Q: The target is a response regulator from Dyella, possibly just one domain of it.

Target sequence: MNRADVHALNIMAVPSIPLSCALVLEDDLPVAADLCDAIESEGLLTLLVSVNDSSGAVSLIRQDHLLAVAVVDISHPRSTTYAMMDLLRAEGVPTVCVSTDPSISLSGPYASLPLFTKPLDFCGLQRIMRDIAVKRGHEAALGGARSCG

Starting binder: SKEELVKAFMKNFENLKEYYLEYIEELKKSGGSKEEFEKAFEAYEKRAENAFIIFEILLEALS

Computed backbone of the complex, before any changes:
Amino acid sequence: MNRADVHALNIMAVPSIPLSCALVLEDDLPVAADLCDAIESEGLLTLLVSVNDSSGAVSLIRQDHLLAVAVVDISHPRSTTYAMMDLLRAEGVPTVCVSTDPSISLSGPYASLPLFTKPLDFCGLQRIMRDIAVKRGHEAALGGARSCG
Amino acid sequence: SKEELVKAFMKNFENLKEYYLEYIEELKKSGGSKEEFEKAFEAYEKRAENAFIIFEILLEALS
Repeated sequence: MNRADVHALNIMAVPSIPLSCALVLEDDLPVAADLCDAIESEGLLTLLVSVNDSSGAVSLIRQDHLLAVAVVDISHPRSTTYAMMDLLRAEGVPTVCVSTDPSISLSGPYASLPLFTKPLDFCGLQRIMRDIAVKRGHEAALGGARSCG
Repeated sequence: SKEELVKAFMKNFENLKEYYLEYIEELKKSGGSKEEFEKAFEAYEKRAENAFIIFEILLEALS
């Protein structure tokens, strides 16, 4: 690989946050697709992960510099759902919850997490994602963004 | 580690396929239109592509 190829790779990484991914835990493909599209519109990459397979999710959550945020569907929560939320909190990954049950509430360590119930407020979700993407971009591009006129 | 990353993403790809196949079975039972089947495949393909892109970026970073 020549120096021009290395330089081109760096240029492609700069327009957005280099490793700004949102982990999405949703087991309904059409809903997951809508969530992922909404998140991606704000400049984040998305990883759809199964709520039924915690081992894969654990590895991804523990991967340094991967996740900027997690979006977790708690409509039909399982022990694995809460275990993943515990891990996300321990790893310091900001978490947003969604639910089709408008009566559901978060308690204990999760009481302060944003919660969107149906009908899902995609505008509110996208605003949170935009704020996260901007914050990650600022941290990642400390010299670059400030030098752009 | 690299080995853990590969295992996590291989499992992720398997899970995406399972989501797609389950949804396709539901569409068959409900009499889904050609357009609905096409959109289901596009959703699966896009999720798999995104996962693969992220996987490759992380592999490059570990190399």

The structures here are computed, so every effect on binding is a prediction rather than a measurement.

Does Y20->H make the binder less effective at binding the target?

A: Yes, far less effective in the prediction. The binder's Y20, in helix 1, rests against target L29, and with histidine the mutant has no reliable placement. A smaller, more polar ring probably covers that leucine poorly.

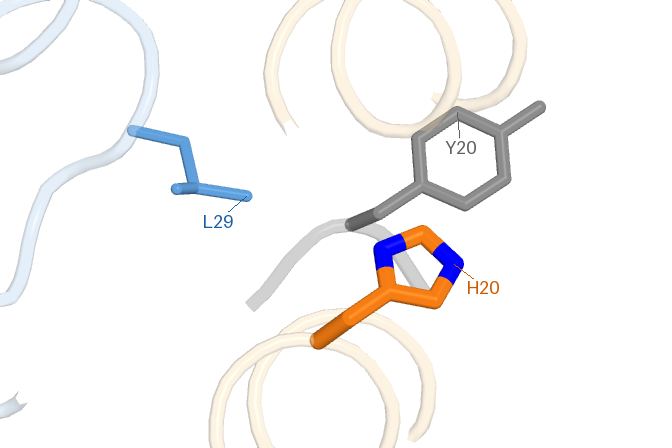
Y20->H near target L29, with the old side chain gray, the new one orange and target residues blue. Dashes in these pictures mark polar contacts in a single prediction; the description keeps to bonds found in a majority of the models.

Q: I'm deciding whether to order N12->L + R47->Q. Should it bind better or worse than the baseline?

A: Better; predicted binding improves. In helix 1, N12 hydrogen-bonds to the backbone of target L48, whereas leucine packs against target L47. In helix 2, glutamine gives up arginine's salt bridges to target D37 and E40, keeps the hydrogen bond to target T46 and adds one to the L48 backbone. The changes may be complementary, one taking over a backbone bond as the other adds hydrophobic contact, but the binder also shifts and neither is tested alone. This becomes the baseline.

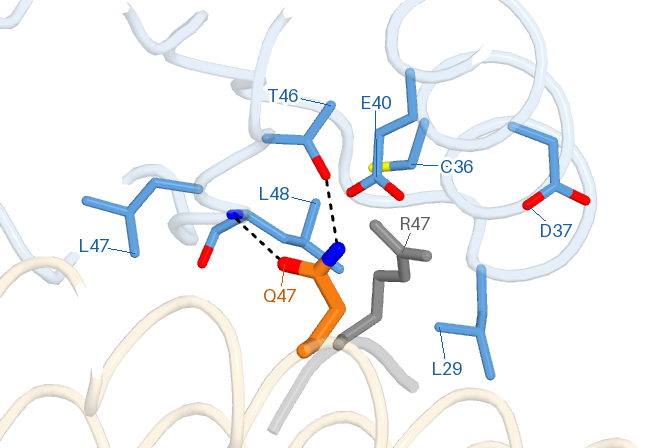
R47->Q with target residues including D37, E40, T46 and L48.

Q: What is the predicted binding consequence of A8->G?

A: Decline. The binder's A8 only grazes target S55 and G56, and glycine makes no lasting contact. The binder moves, losing its hold on target L45 and L47 through positions 12, 50 and 53. Glycine's flexibility may loosen helix 1.

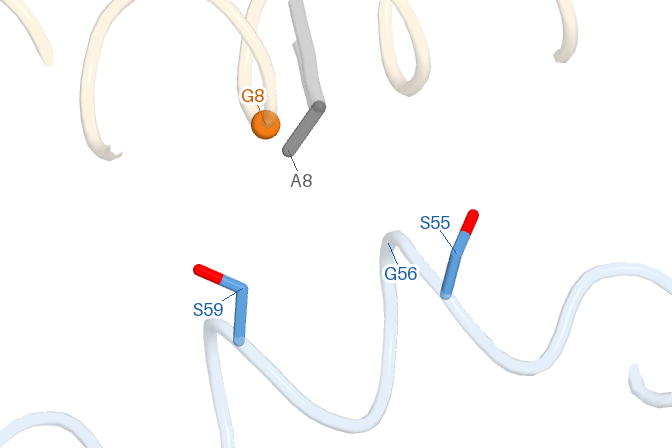
A8->G near target S55, G56 and S59.

Q: Does K46->H + Q47->N weaken the interaction?

A: Yes, it is predicted to weaken. Histidine replaces the binder's salt bridge to target E40 with a hydrogen bond and packing. Asparagine still touches target L48 but loses the hydrogen bonds to T46 and the L48 backbone, probably because it is too short. Either loss could matter.

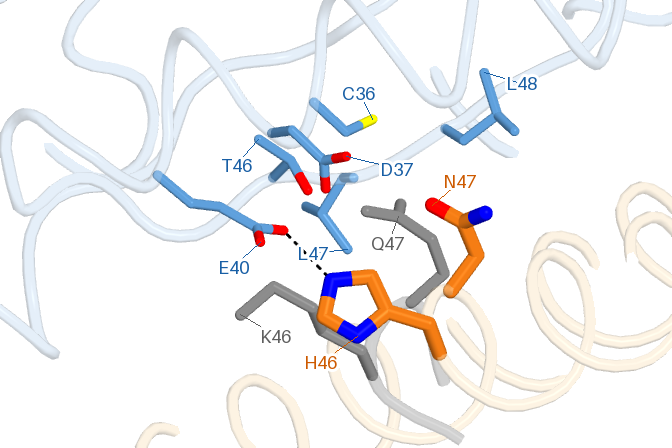
K46->H + Q47->N with target residues including E40, T46 and L48.

Q: Does N15->S improve binding?

A: No, modelled binding gets worse. The binder's N15, in helix 1, only brushes target D53, and serine forms a hydrogen bond to it. However, the binder shifts and loses contacts with target L45 and L47, which one exposed hydrogen bond may not repay.

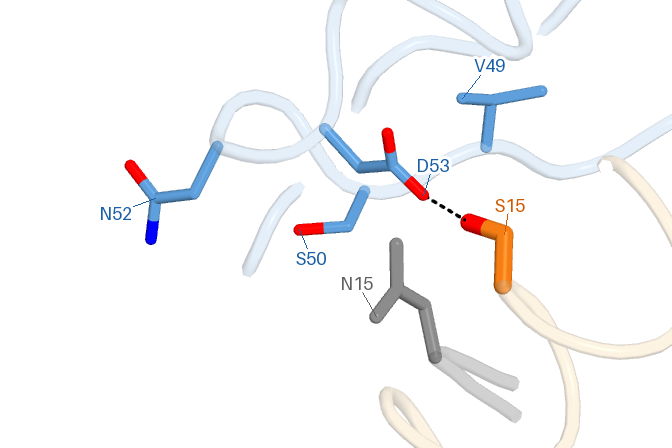
N15->S near target V49, S50, N52 and D53.

Q: Is K11->E + N50->H tolerated without loss of affinity?

A: No, computed affinity drops. Binder position 11 stays at the fringe, near target S55, with either charge. The binder's N50 hydrogen-bonds to target E40 and to both the side chain and backbone of T46, and packs against L45; histidine keeps only E40. That loss is the likelier cause, though the pair isn't separated.

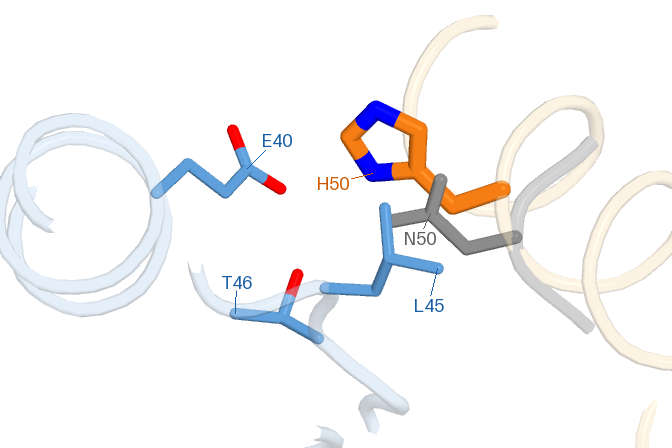
N50->H with target E40, L45 and T46.

Q: Does Y19->N make the binder less effective?

A: No, it is predicted to be more effective. Tyrosine, in helix 1, contacts target E26, D27, L29 and L48, with backbone hydrogen bonds to the first three. Asparagine keeps just D27, while the binder's L16 gains contact with target L48 and its K11 with target D53. Perhaps the smaller residue lets the helix settle more comfortably. The baseline now includes N19.

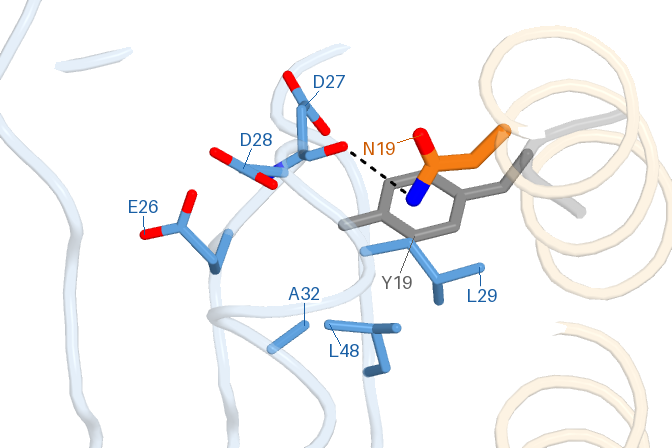
Y19->N with target residues including E26, D27, L29 and L48.

Q: If I order N15->W, should I expect better or worse binding?

A: Better; predicted binding improves greatly. In this baseline the binder's N15 touches target S50, whereas tryptophan spreads across D27, L48, V49 and S50. Its broad ring probably buries surface that asparagine and serine cannot cover. W15 is carried forward.

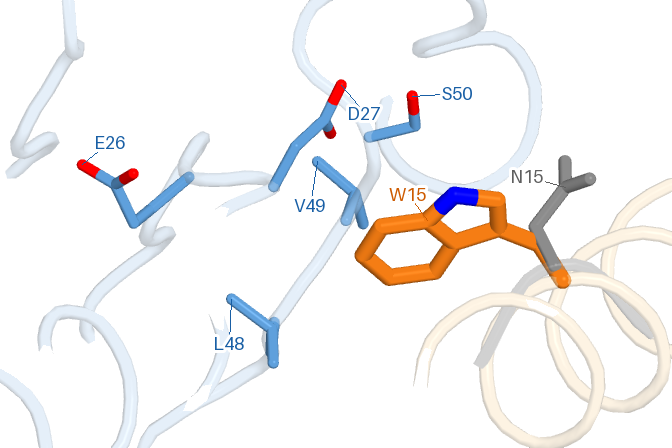
N15->W with target D27, L48, V49 and S50, the old binder laid onto the new pose.

Q: Give me a verdict on the predicted effect of A8->Q + A43->G.

A: Decline, and a steep one. Glutamine presses against target G56, which alanine only skims. In helix 2, glycine removes the methyl group that touches target L29. Crowding at binder position 8, or lost packing and helix stability at 43, could be responsible.

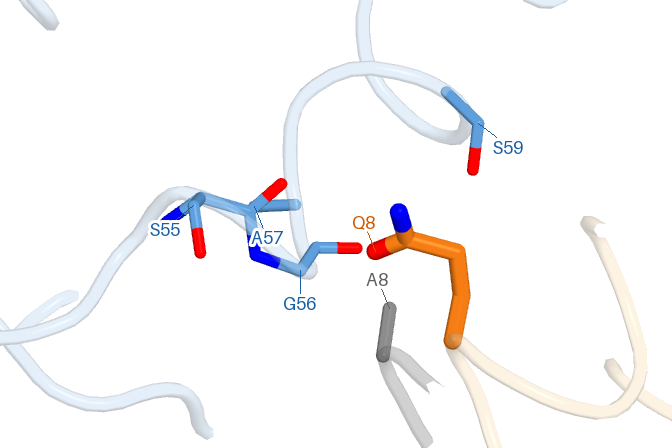
A8->Q near target S55, G56, A57 and S59.

Q: Does L58->V weaken the interaction?

A: No, the modelled interaction is essentially unaffected. Near the end of helix 2, leucine lies against target S59, L60 and Q63, while valine meets target I61 instead. This edge seems to accept either hydrophobic shape. The baseline keeps leucine.

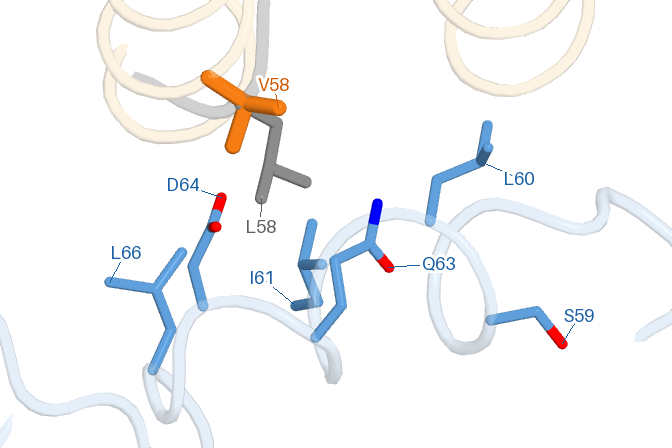
L58->V with target residues including S59, L60, I61 and Q63.

Q: Does F52->W improve binding?

A: No, it's roughly neutral in the prediction. Neither ring at this helix 2 position holds a contact with the target, so the extra bulk has little to offer. F52 stays.

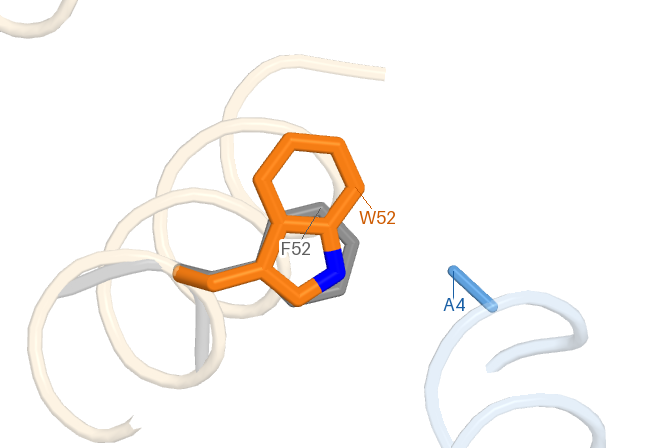
F52->W with target A4.

Q: Is A61->D tolerated without loss of affinity?

A: Yes, with predicted affinity about unchanged. Both residues, at the binder's C-terminal end, only graze target Q63, so the charge probably stays in solvent. The change isn't kept.

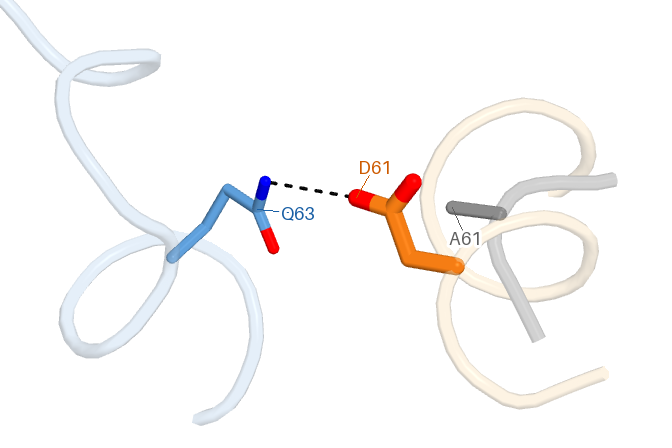
A61->D near target Q63.

Q: Does F9->Y make the binder less effective?

A: No, it is expected to be about equally effective. Both rings pack from helix 1 against target L47, and tyrosine adds a hydrogen bond to the backbone of target G56. Contacts with target L19 and L29 are lost elsewhere, possibly offsetting that gain. The baseline retains F9.

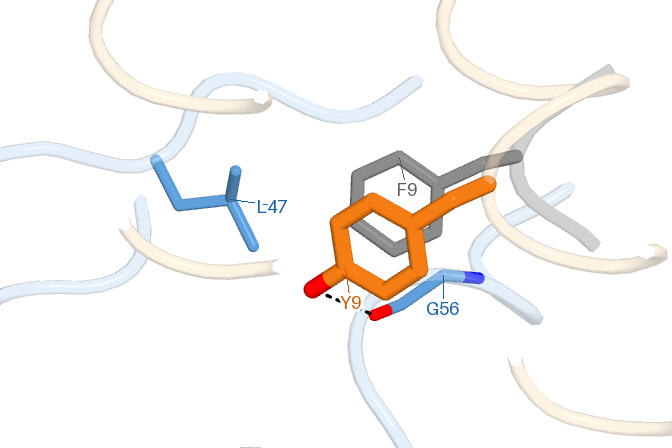
F9->Y with target L47 and G56.

Q: I'm considering ordering N50->Y + I53->L. Better or worse than the baseline?

A: Worse; predicted binding drops sharply, and no trustworthy complex emerges. The binder's I53 hardly reaches target L45, while its N50 makes the hydrogen bonds to target E40 and T46. A bulky ring may not fit that polar site, although the leucine could contribute too.

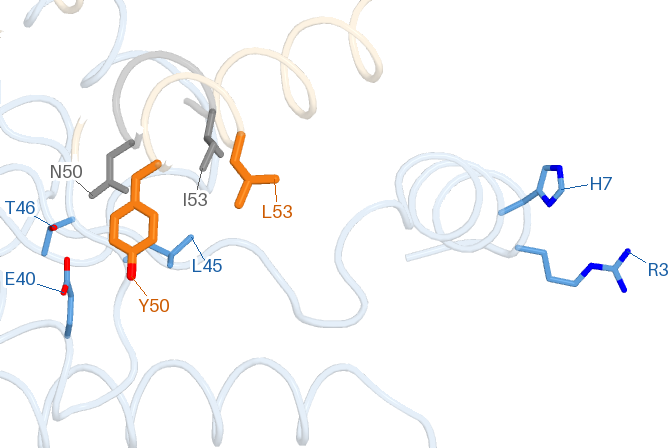
N50->Y + I53->L with target residues including E40, L45 and T46.

Q: What verdict describes the predicted consequence of A40->D?

A: Decline, a large one. The binder's A40, in helix 2, sits just at the edge of target L29, and the mutant cannot be placed with confidence. A larger, charged group is probably unwelcome beside that hydrophobic side chain.

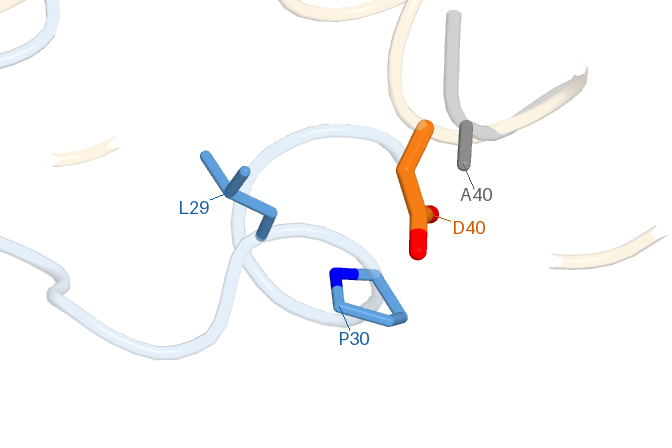
A40->D near target L29 and P30.

Q: Does W15->T + K46->H weaken the interaction?

A: Yes, the predicted weakening is severe. Threonine abandons tryptophan's patch on target D27, L48, V49 and S50 and touches only D53. Histidine again forfeits the salt bridge to target E40, and the binder shifts. Given tryptophan's earlier gain, its removal probably explains much of this, but histidine's share is unknown.

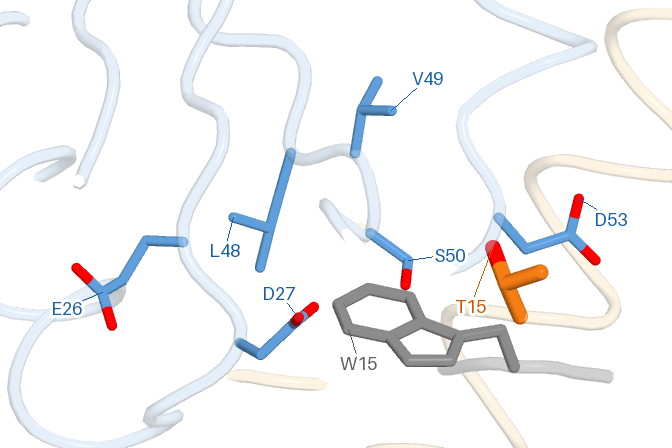
W15->T with target residues including D27, L48, V49, S50 and D53.

Q: Does A40->H improve binding?

A: No, computed binding is much worse. Histidine makes fuller contact with target L29 than alanine does, but the binder shifts, pulling its L16 off target L48 and its N50 off target L45. Together with the aspartate result, this suggests little room at binder position 40.

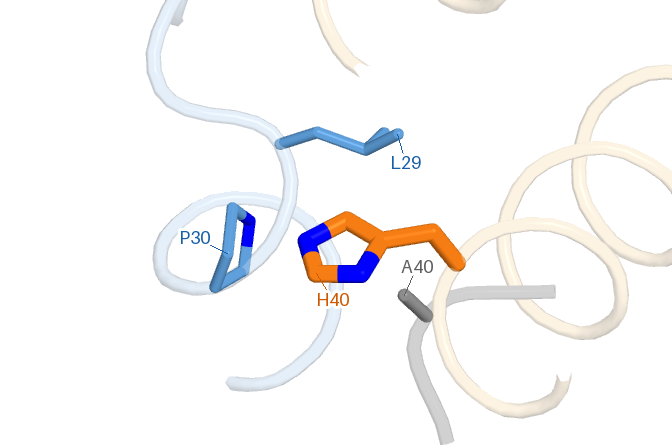
A40->H beside target L29 and P30.

Q: Is Y23->R + E49->D tolerated without loss of affinity?

A: No, affinity is predicted to fall. The binder's Y23, in helix 1, covers target L29 and P30, which arginine barely reaches. Neither acid at binder position 49 keeps a target contact. Losing the ring is the more direct explanation, though aspartate may also destabilize helix 2.

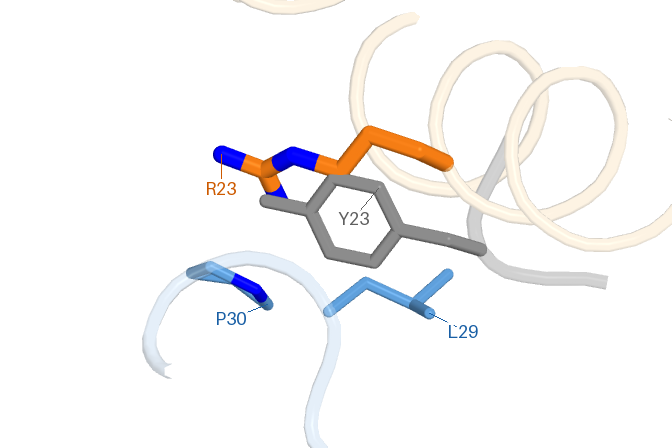
Y23->R near target L29 and P30.

Q: Does N19->K + Q47->N make the binder less effective?

A: Yes, far less effective by prediction. Lysine preserves the hydrogen bond to the backbone of target D27 and adds packing against D27 and L29. Asparagine at binder position 47 again misses the bonds to target T46 and the L48 backbone. That recurring loss is suggestive, but extra bulk at binder position 19 could also hurt.

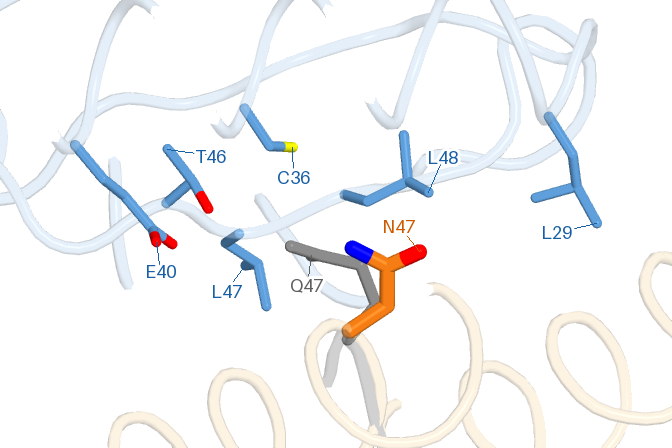
Q47->N with target residues including T46, L47 and L48.

Q: Which design comes out best overall?

A: The one carrying N12->L + N15->W + Y19->N + R47->Q. It is predicted to bind far better than the starting binder, with a confidently modelled interface.

Final binder: SKEELVKAFMKLFEWLKENYLEYIEELKKSGGSKEEFEKAFEAYEKQAENAFIIFEILLEALS

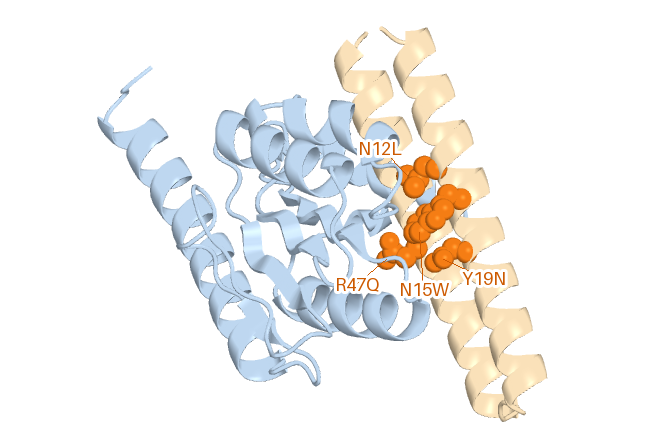
The whole final complex, with the target pale blue, the binder pale orange and side chains that differ from the start as orange spheres.

Q: What does this target want from a binder?

A: The predictions favor hydrophobic cover along the target strand from L45 to V49, supplied by the binder's F9, L12, L16 and I54, with a broad ring at 15 reaching on to target D27 and S50. Around target L29 and P30, they favor the binder's aromatic Y20 and Y23, with small alanines at 40 and 43. At binder position 19, compact asparagine does better than tyrosine.

On the polar side, they favor the binder's Q47 and N50, whose amides hydrogen-bond to target T46 and, respectively, the L48 backbone and E40, alongside a salt bridge from binder K46 to target E40. The evidence for these, and for L12, Y23 and A43, comes from paired changes.

Binder positions 52, 58 and 61 accept the substitutions tried, and 9 takes either phenylalanine or tyrosine. The predictions argue against glycine at 8, small polar residues at 15, histidine at 20, larger residues at 40 and, less certainly, a shorter side chain at 47 or a ring at 50. An added contact seems to help only when the rest of the interface stays in place.